# A helical minibinder against a glyoxalase-like protein

The starting design is a 75-residue minibinder that rests its second and third helices against a glyoxalase-like domain-containing protein from Mycobacteriales.

Target sequence: MLPACIDHIVISVPELDAGVESFRTLYGLETIGGGRHEGAGTENRIIPLDGSYLELVTVVDASSAAANPFGRLVAYGLEHSIPLTAWVVQVTERSAALSHQHLRRDGVAVDLYGVEEVIGSGDRPFGLVRPAGQAFPGASPAGGYRLVDIQTVASGAEDPASVGEADVALSPVAIRGGRLSAVVLESPDGMSVTLDQHLLEVISR

Starting design: MSRSYQELVELAEDAADDAPISPEEAERVVVELMEELADSPGPDTREGRRARFETRQELLRLLVAVRRAAREEER

All structures and outcomes here are computed predictions, and none comes from an experiment.

On binder helix 2, M34 lies against target T25 and L26, and A38 against target T25. Binder E27 and D39 form salt bridges with target R205 and R24 respectively, and binder E35 sits near target E21.

On helix 3, binder R49 pairs with target D189, while binder R50 and F53 meet the target strand at M191. Binder R56 and L60 cover target L26 and Y27. Farther along, binder V64 touches target L199, binder R67 hydrogen-bonds to the target backbone at V202 and I203, and binder R68 to target H198.

Each trial makes replacements in the best design so far.

## Trial 1: M34F and D39Q

With M34F and D39Q, the design is predicted to bind worse, and both are dropped. A rigid ring replaces the flexible methionine against target T25 and L26, and neutral glutamine cannot keep the salt bridge to target R24. Either could matter, but the variant cannot be placed reliably, so its contacts are unknown.

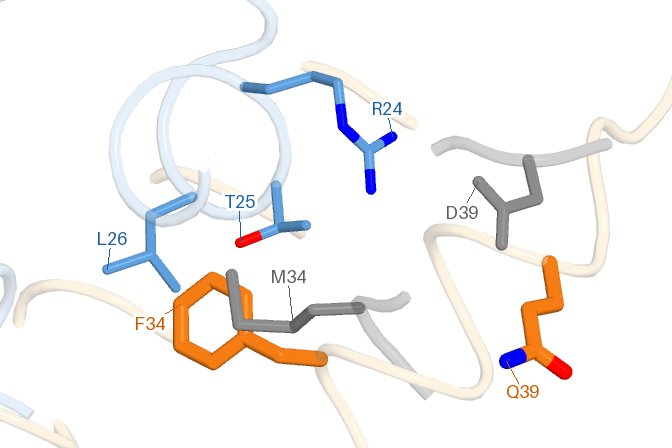
M34F and D39Q beside target R24, T25 and L26, with old side chains gray, new ones orange and target residues blue. The close-ups each come from a single predicted structure, whose polar contacts are dashed; the text follows the consensus of the predictions, so the two can differ.

## Trial 2: R46K and L60F

R46K and L60F together are predicted to destabilize the complex, so the starting design stays. Binder R46 only grazes target D189, and lysine keeps its charge. Binder L60 nestles against target L26, Y27 and L199, where phenylalanine keeps the hydrophobicity but changes the shape. Without a dependable pose, the cause remains open.

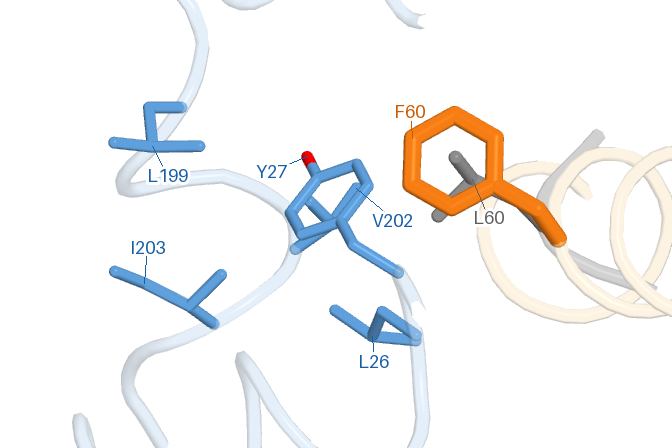
L60F with target L26, Y27, L199, V202 and I203.

## Trial 3: E35R and R71E

With E35R and R71E, the modelled interface improves, and both are carried forward. Binder E35 holds a negative charge near target E21, whereas R35 forms a salt bridge with it. Position 71 stays peripheral, trading faint contact with target E201 and V202 for faint contact with R205. Turning repulsion into attraction is the likelier explanation, though neither replacement is tested alone.

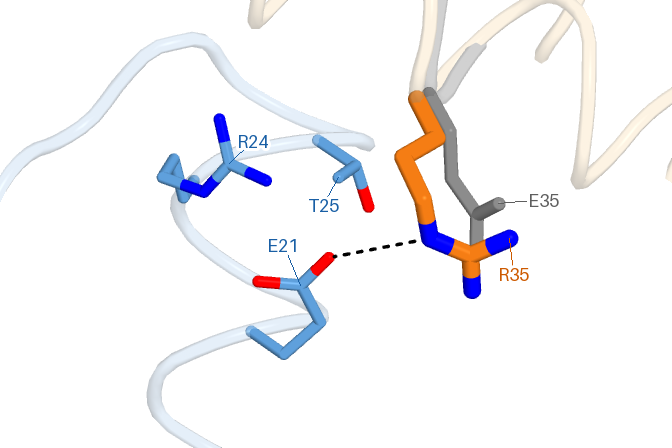
E35R with target E21, R24 and T25.

## Trial 4: D39G, F53S and R67Q

D39G, F53S and R67Q are expected to hurt greatly, and none is kept. Glycine removes the charge that pairs with target R24 and tends to loosen helices. Serine lacks the ring that covers target M191, S192 and V193. Glutamine is shorter than the arginine that reaches the target backbone at V202 and I203. The losses may add up, but no reliable pose is available to show it.

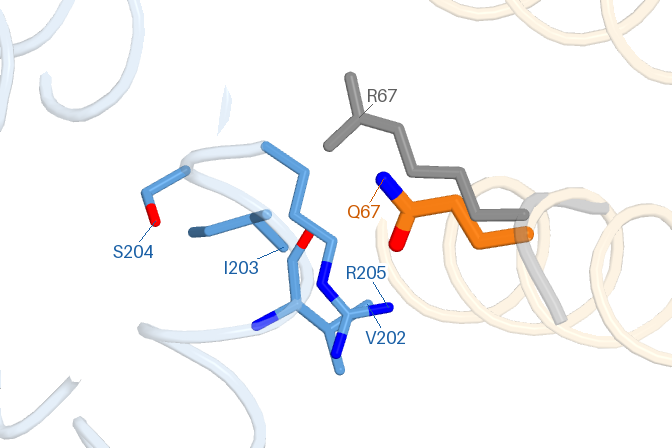
R67Q, with the variant laid onto the earlier pose, near target V202, I203, S204 and R205.

## Trial 5: A38R and R67A

The variant carrying A38R and R67A is predicted to bind far worse and is set aside. Binder A38 sits against target T25, where a long arginine may be crowded or repelled by target R24. Alanine at 67 cannot make side-chain hydrogen bonds to the target backbone. Both explanations are tentative, since the variant's placement is uncertain.

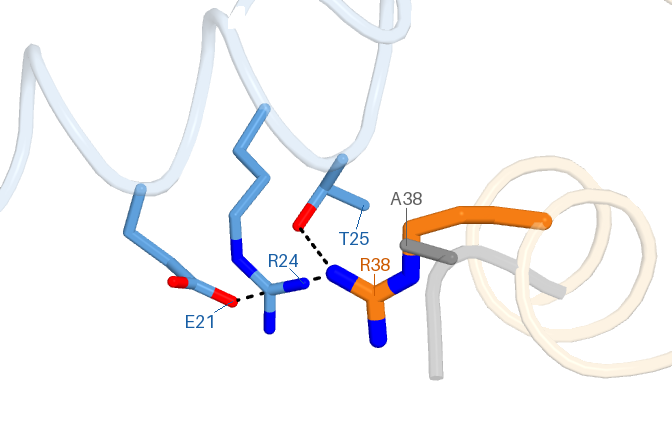
A38R with target E21, R24 and T25.

## Trial 6: R3H, V64P and A70K

The modelled interface deteriorates with R3H, V64P and A70K, which are discarded. Binder positions 3 and 70 have no lasting target contact before or after. Binder V64 brushes target L199, while P64 settles against target V202, as does binder L60. Proline may distort helix 3, because it lacks the backbone NH a helix needs. Binder R35 also comes close to the like charge of target R24.

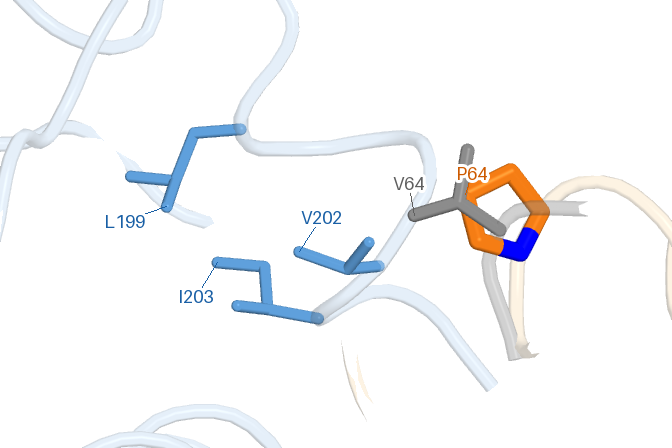
V64P with target L199, V202 and I203.

## Trial 7: L60A and R67N

L60A and R67N leave predicted binding about the same and are not adopted. Binder A60 rests on target L26, which the leucine only skims. N67 still touches target V202 but lacks arginine's hydrogen bonds. Binder F53 loses target S192, and binder R56 loses target Y27 and G28. New contacts may compensate: R56 hydrogen-bonds to the target T25 backbone, and binder L63 meets target V202.

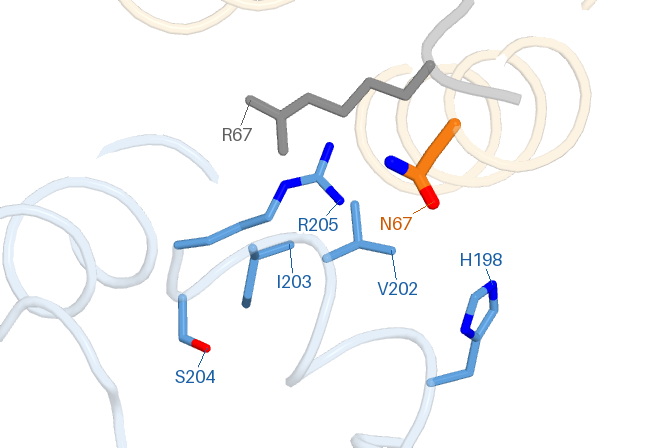
R67N with target H198, V202, I203 and R205.

## Trial 8: A38R and E71R

A38R and E71R are predicted to destabilize the complex severely, and neither is kept. E71R restores the starting residue at a position that just reaches target R205. No trustworthy pose emerges, but a second large setback involving A38R suggests that arginine fits poorly beside target T25.

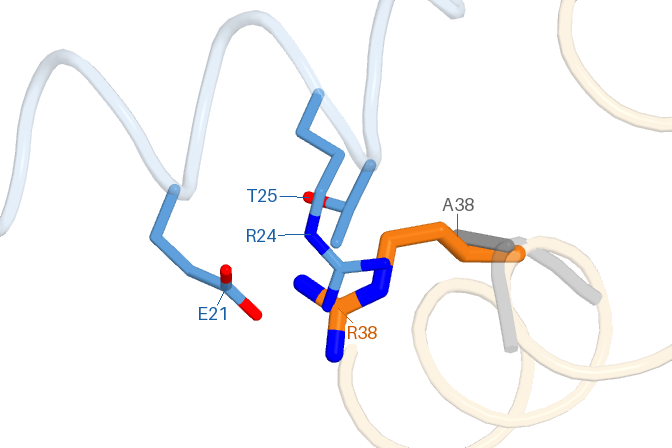
A38R, with the variant laid onto the earlier pose, near target E21, R24 and T25.

## Trial 9: R50P and L63R

With R50P and L63R, the design is predicted to bind much worse, so both are dropped. Proline replaces a side chain lying on target M191 and may disrupt helix 3. L63R brings a charge near hydrophobic target L26. The binder has no well-defined placement, and the two effects cannot be separated.

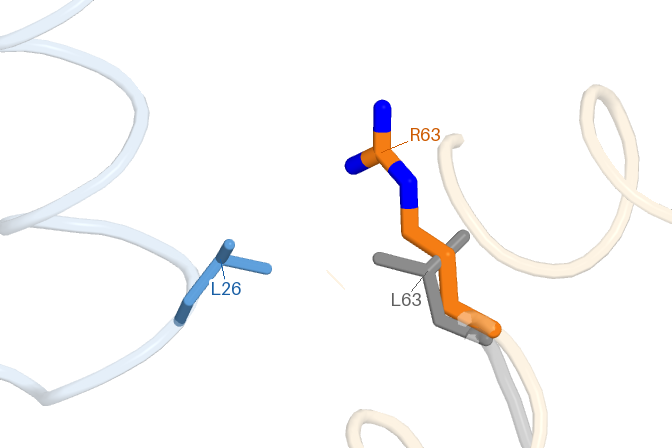
L63R, with the variant laid onto the earlier pose, near target L26.

## Trial 10: V31L and V64E

V31L and V64E are expected to help, and they join the best design so far. Binder L31 lightly touches target L26, which valine does not steadily reach. E64 gives up a marginal contact with target L199. These contacts explain little, although leucine and glutamate both favor helices more than valine and may steady the binder.

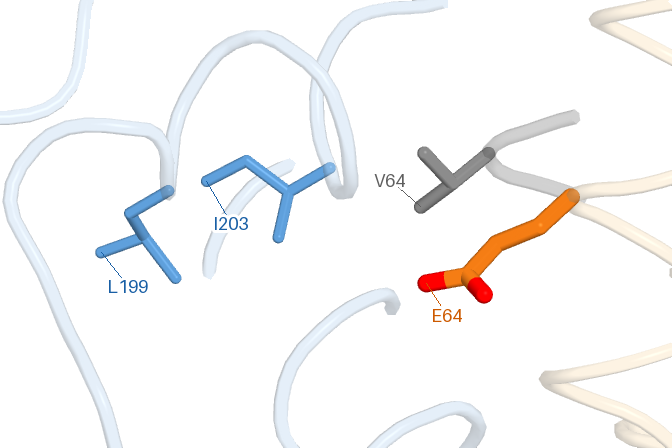
V64E with target L199 and I203.

## Trial 11: E10D and R67L

The modelled interface is about as good with E10D and R67L as without, and neither is retained. Binder position 10 stays out of the interface. L67 lies against target V202, giving up a hydrogen bond to its backbone but removing a positive charge near target R205. Binder R35 gains contact with target T25, L60 with target Y27, and E71 a hydrogen bond to target H198. Gains and losses appear to balance.

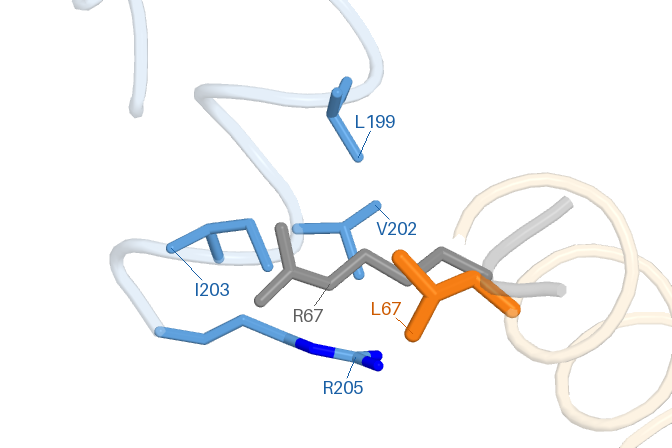
R67L, with the old binder laid onto the new pose, near target L199, V202, I203 and R205.

## Trial 12: R46K, A69R and E74A

R46K, A69R and E74A are predicted to stabilize the complex, and all are carried forward. Binder R46 by now forms a salt bridge with target D189, which lysine only grazes. Positions 69 and 74 make no stable target contact in either form. Elsewhere, binder E27 gains a salt bridge to target R205, and binder R35 leans on target T25. The benefit may therefore be indirect, and no single replacement can be credited.

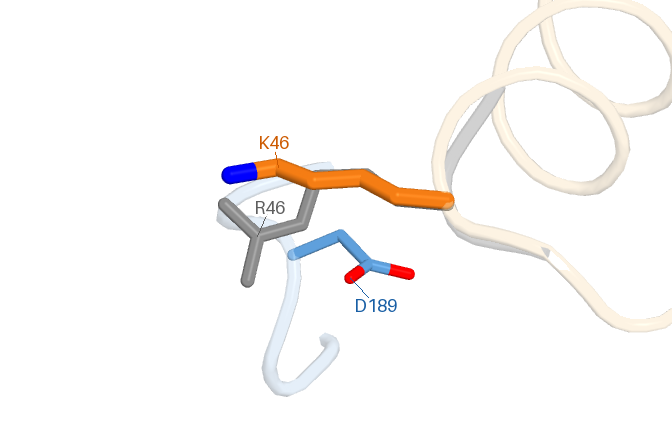
R46K with target D189.

## Trial 13: I21L and E54D

I21L and E54D make little difference to predicted binding and are left out. Both are conservative, and neither the loop position 21 nor helical position 54 engages the target. Binder E71 gains a salt bridge to target R205 without evident net benefit.

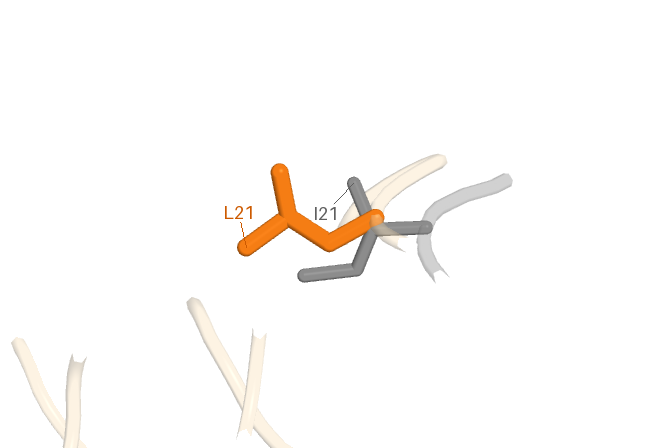
I21L, with no target residue close enough to draw.

## Trial 14: L60Y and R67L

With L60Y and R67L, the variant is predicted to bind about as well as the best design so far, which stays. Binder Y60 extends leucine's contact with target L26 to Y27 and L199, and hydrogen-bonds to Y27. Binder L67 trades arginine's backbone hydrogen bond for nonpolar contact with target L199 and V202, and binder E71 hydrogen-bonds to target H198. Losses on helix 2 may offset this, as binder E27 parts from target R205 and binder A38 from target T25.

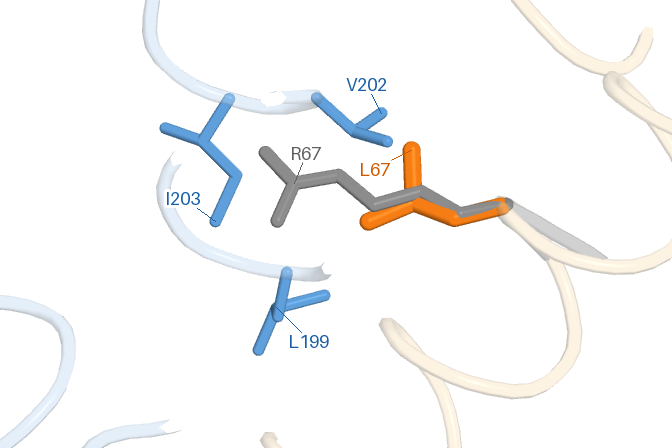
R67L, with the old binder laid onto the new pose, near target L199, V202 and I203.

## Trial 15: R50M, L63A and R67N

R50M, L63A and R67N are expected neither to help nor to hurt appreciably, and are not kept. Binder M50 covers target M191 as arginine does, suggesting that this contact needs no charge. A63 loses a faint touch on target L26, and N67 lets go of target V202 and R205, while binder L60 gains target Y27. The R67 hydrogen bond seems dispensable here.

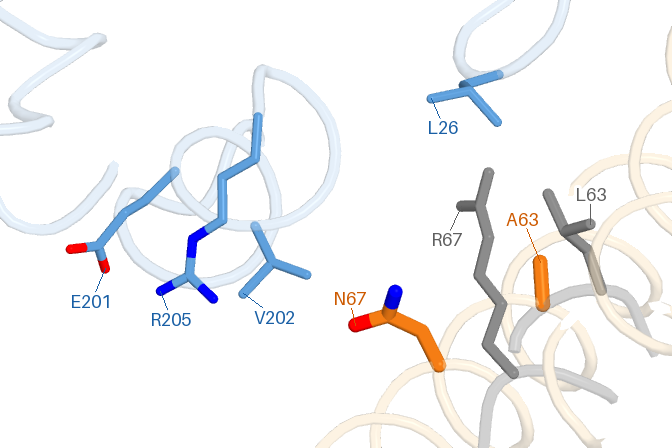
R67N and L63A with target L26, E201, V202 and R205.

## Trial 16: A38L and F53Q

The modelled interface deteriorates sharply with A38L and F53Q, and both are rejected. The binder adopts a different pose. Its position 38 leaves target R24 and T25 for V202 and R205, with a backbone hydrogen bond to the latter. Binder Q53 loses phenylalanine's hold on target M191 and S192. Added bulk at 38, the missing ring at 53, or both may undermine the original arrangement.

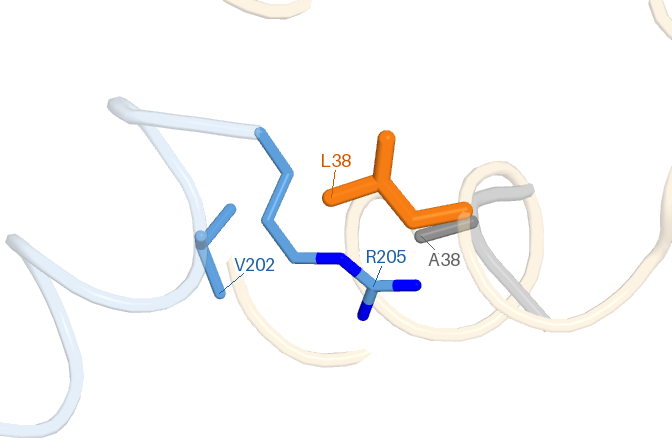
A38L, with the old binder laid onto the new pose, near target V202 and R205.

## V31L, E35R, R46K, V64E, A69R, R71E and E74A together

The best design overall comes from trial 12 and includes the replacements of trials 3 and 10. It is predicted to bind far better than the start, with a confidently modelled interface.

Final design: MSRSYQELVELAEDAADDAPISPEEAERVVLELMRELADSPGPDTKEGRRARFETRQELLRLLEAVRRRAEEEAR

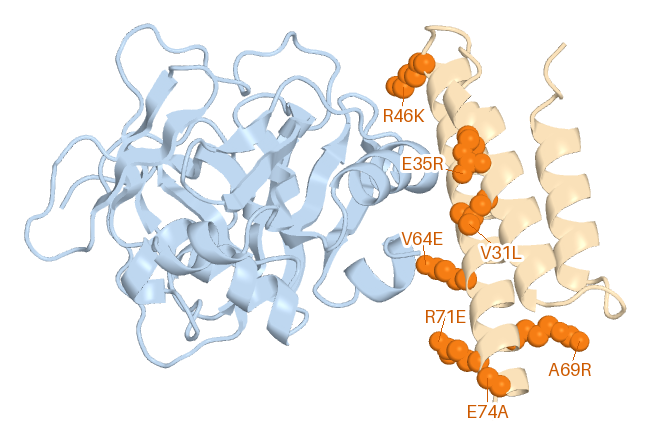
The final complex, with the target pale blue, the binder pale orange and side chains that differ from the start as orange spheres.

## What this target wants

The predictions favor a closely fitted center, with binder M34 and L60 on target L26, binder R56 across target L26 to G28, and a long side chain at 50 beside aromatic F53 on target M191. Complementary charges surround it: binder E27, R35, D39 and R49 pair with target R205, E21, R24 and D189 respectively.

Binder positions 60 and 67 look more adaptable. Alanine or tyrosine at 60 and leucine or asparagine at 67 appear in variants with little predicted change, though other combinations involving these sites fare worse.

The predictions also favor keeping position 38 small and 53 aromatic, retaining the acid at 39, and avoiding proline in helix 3 or an acid facing target E21. Each preference is inferred from replacements made in combination.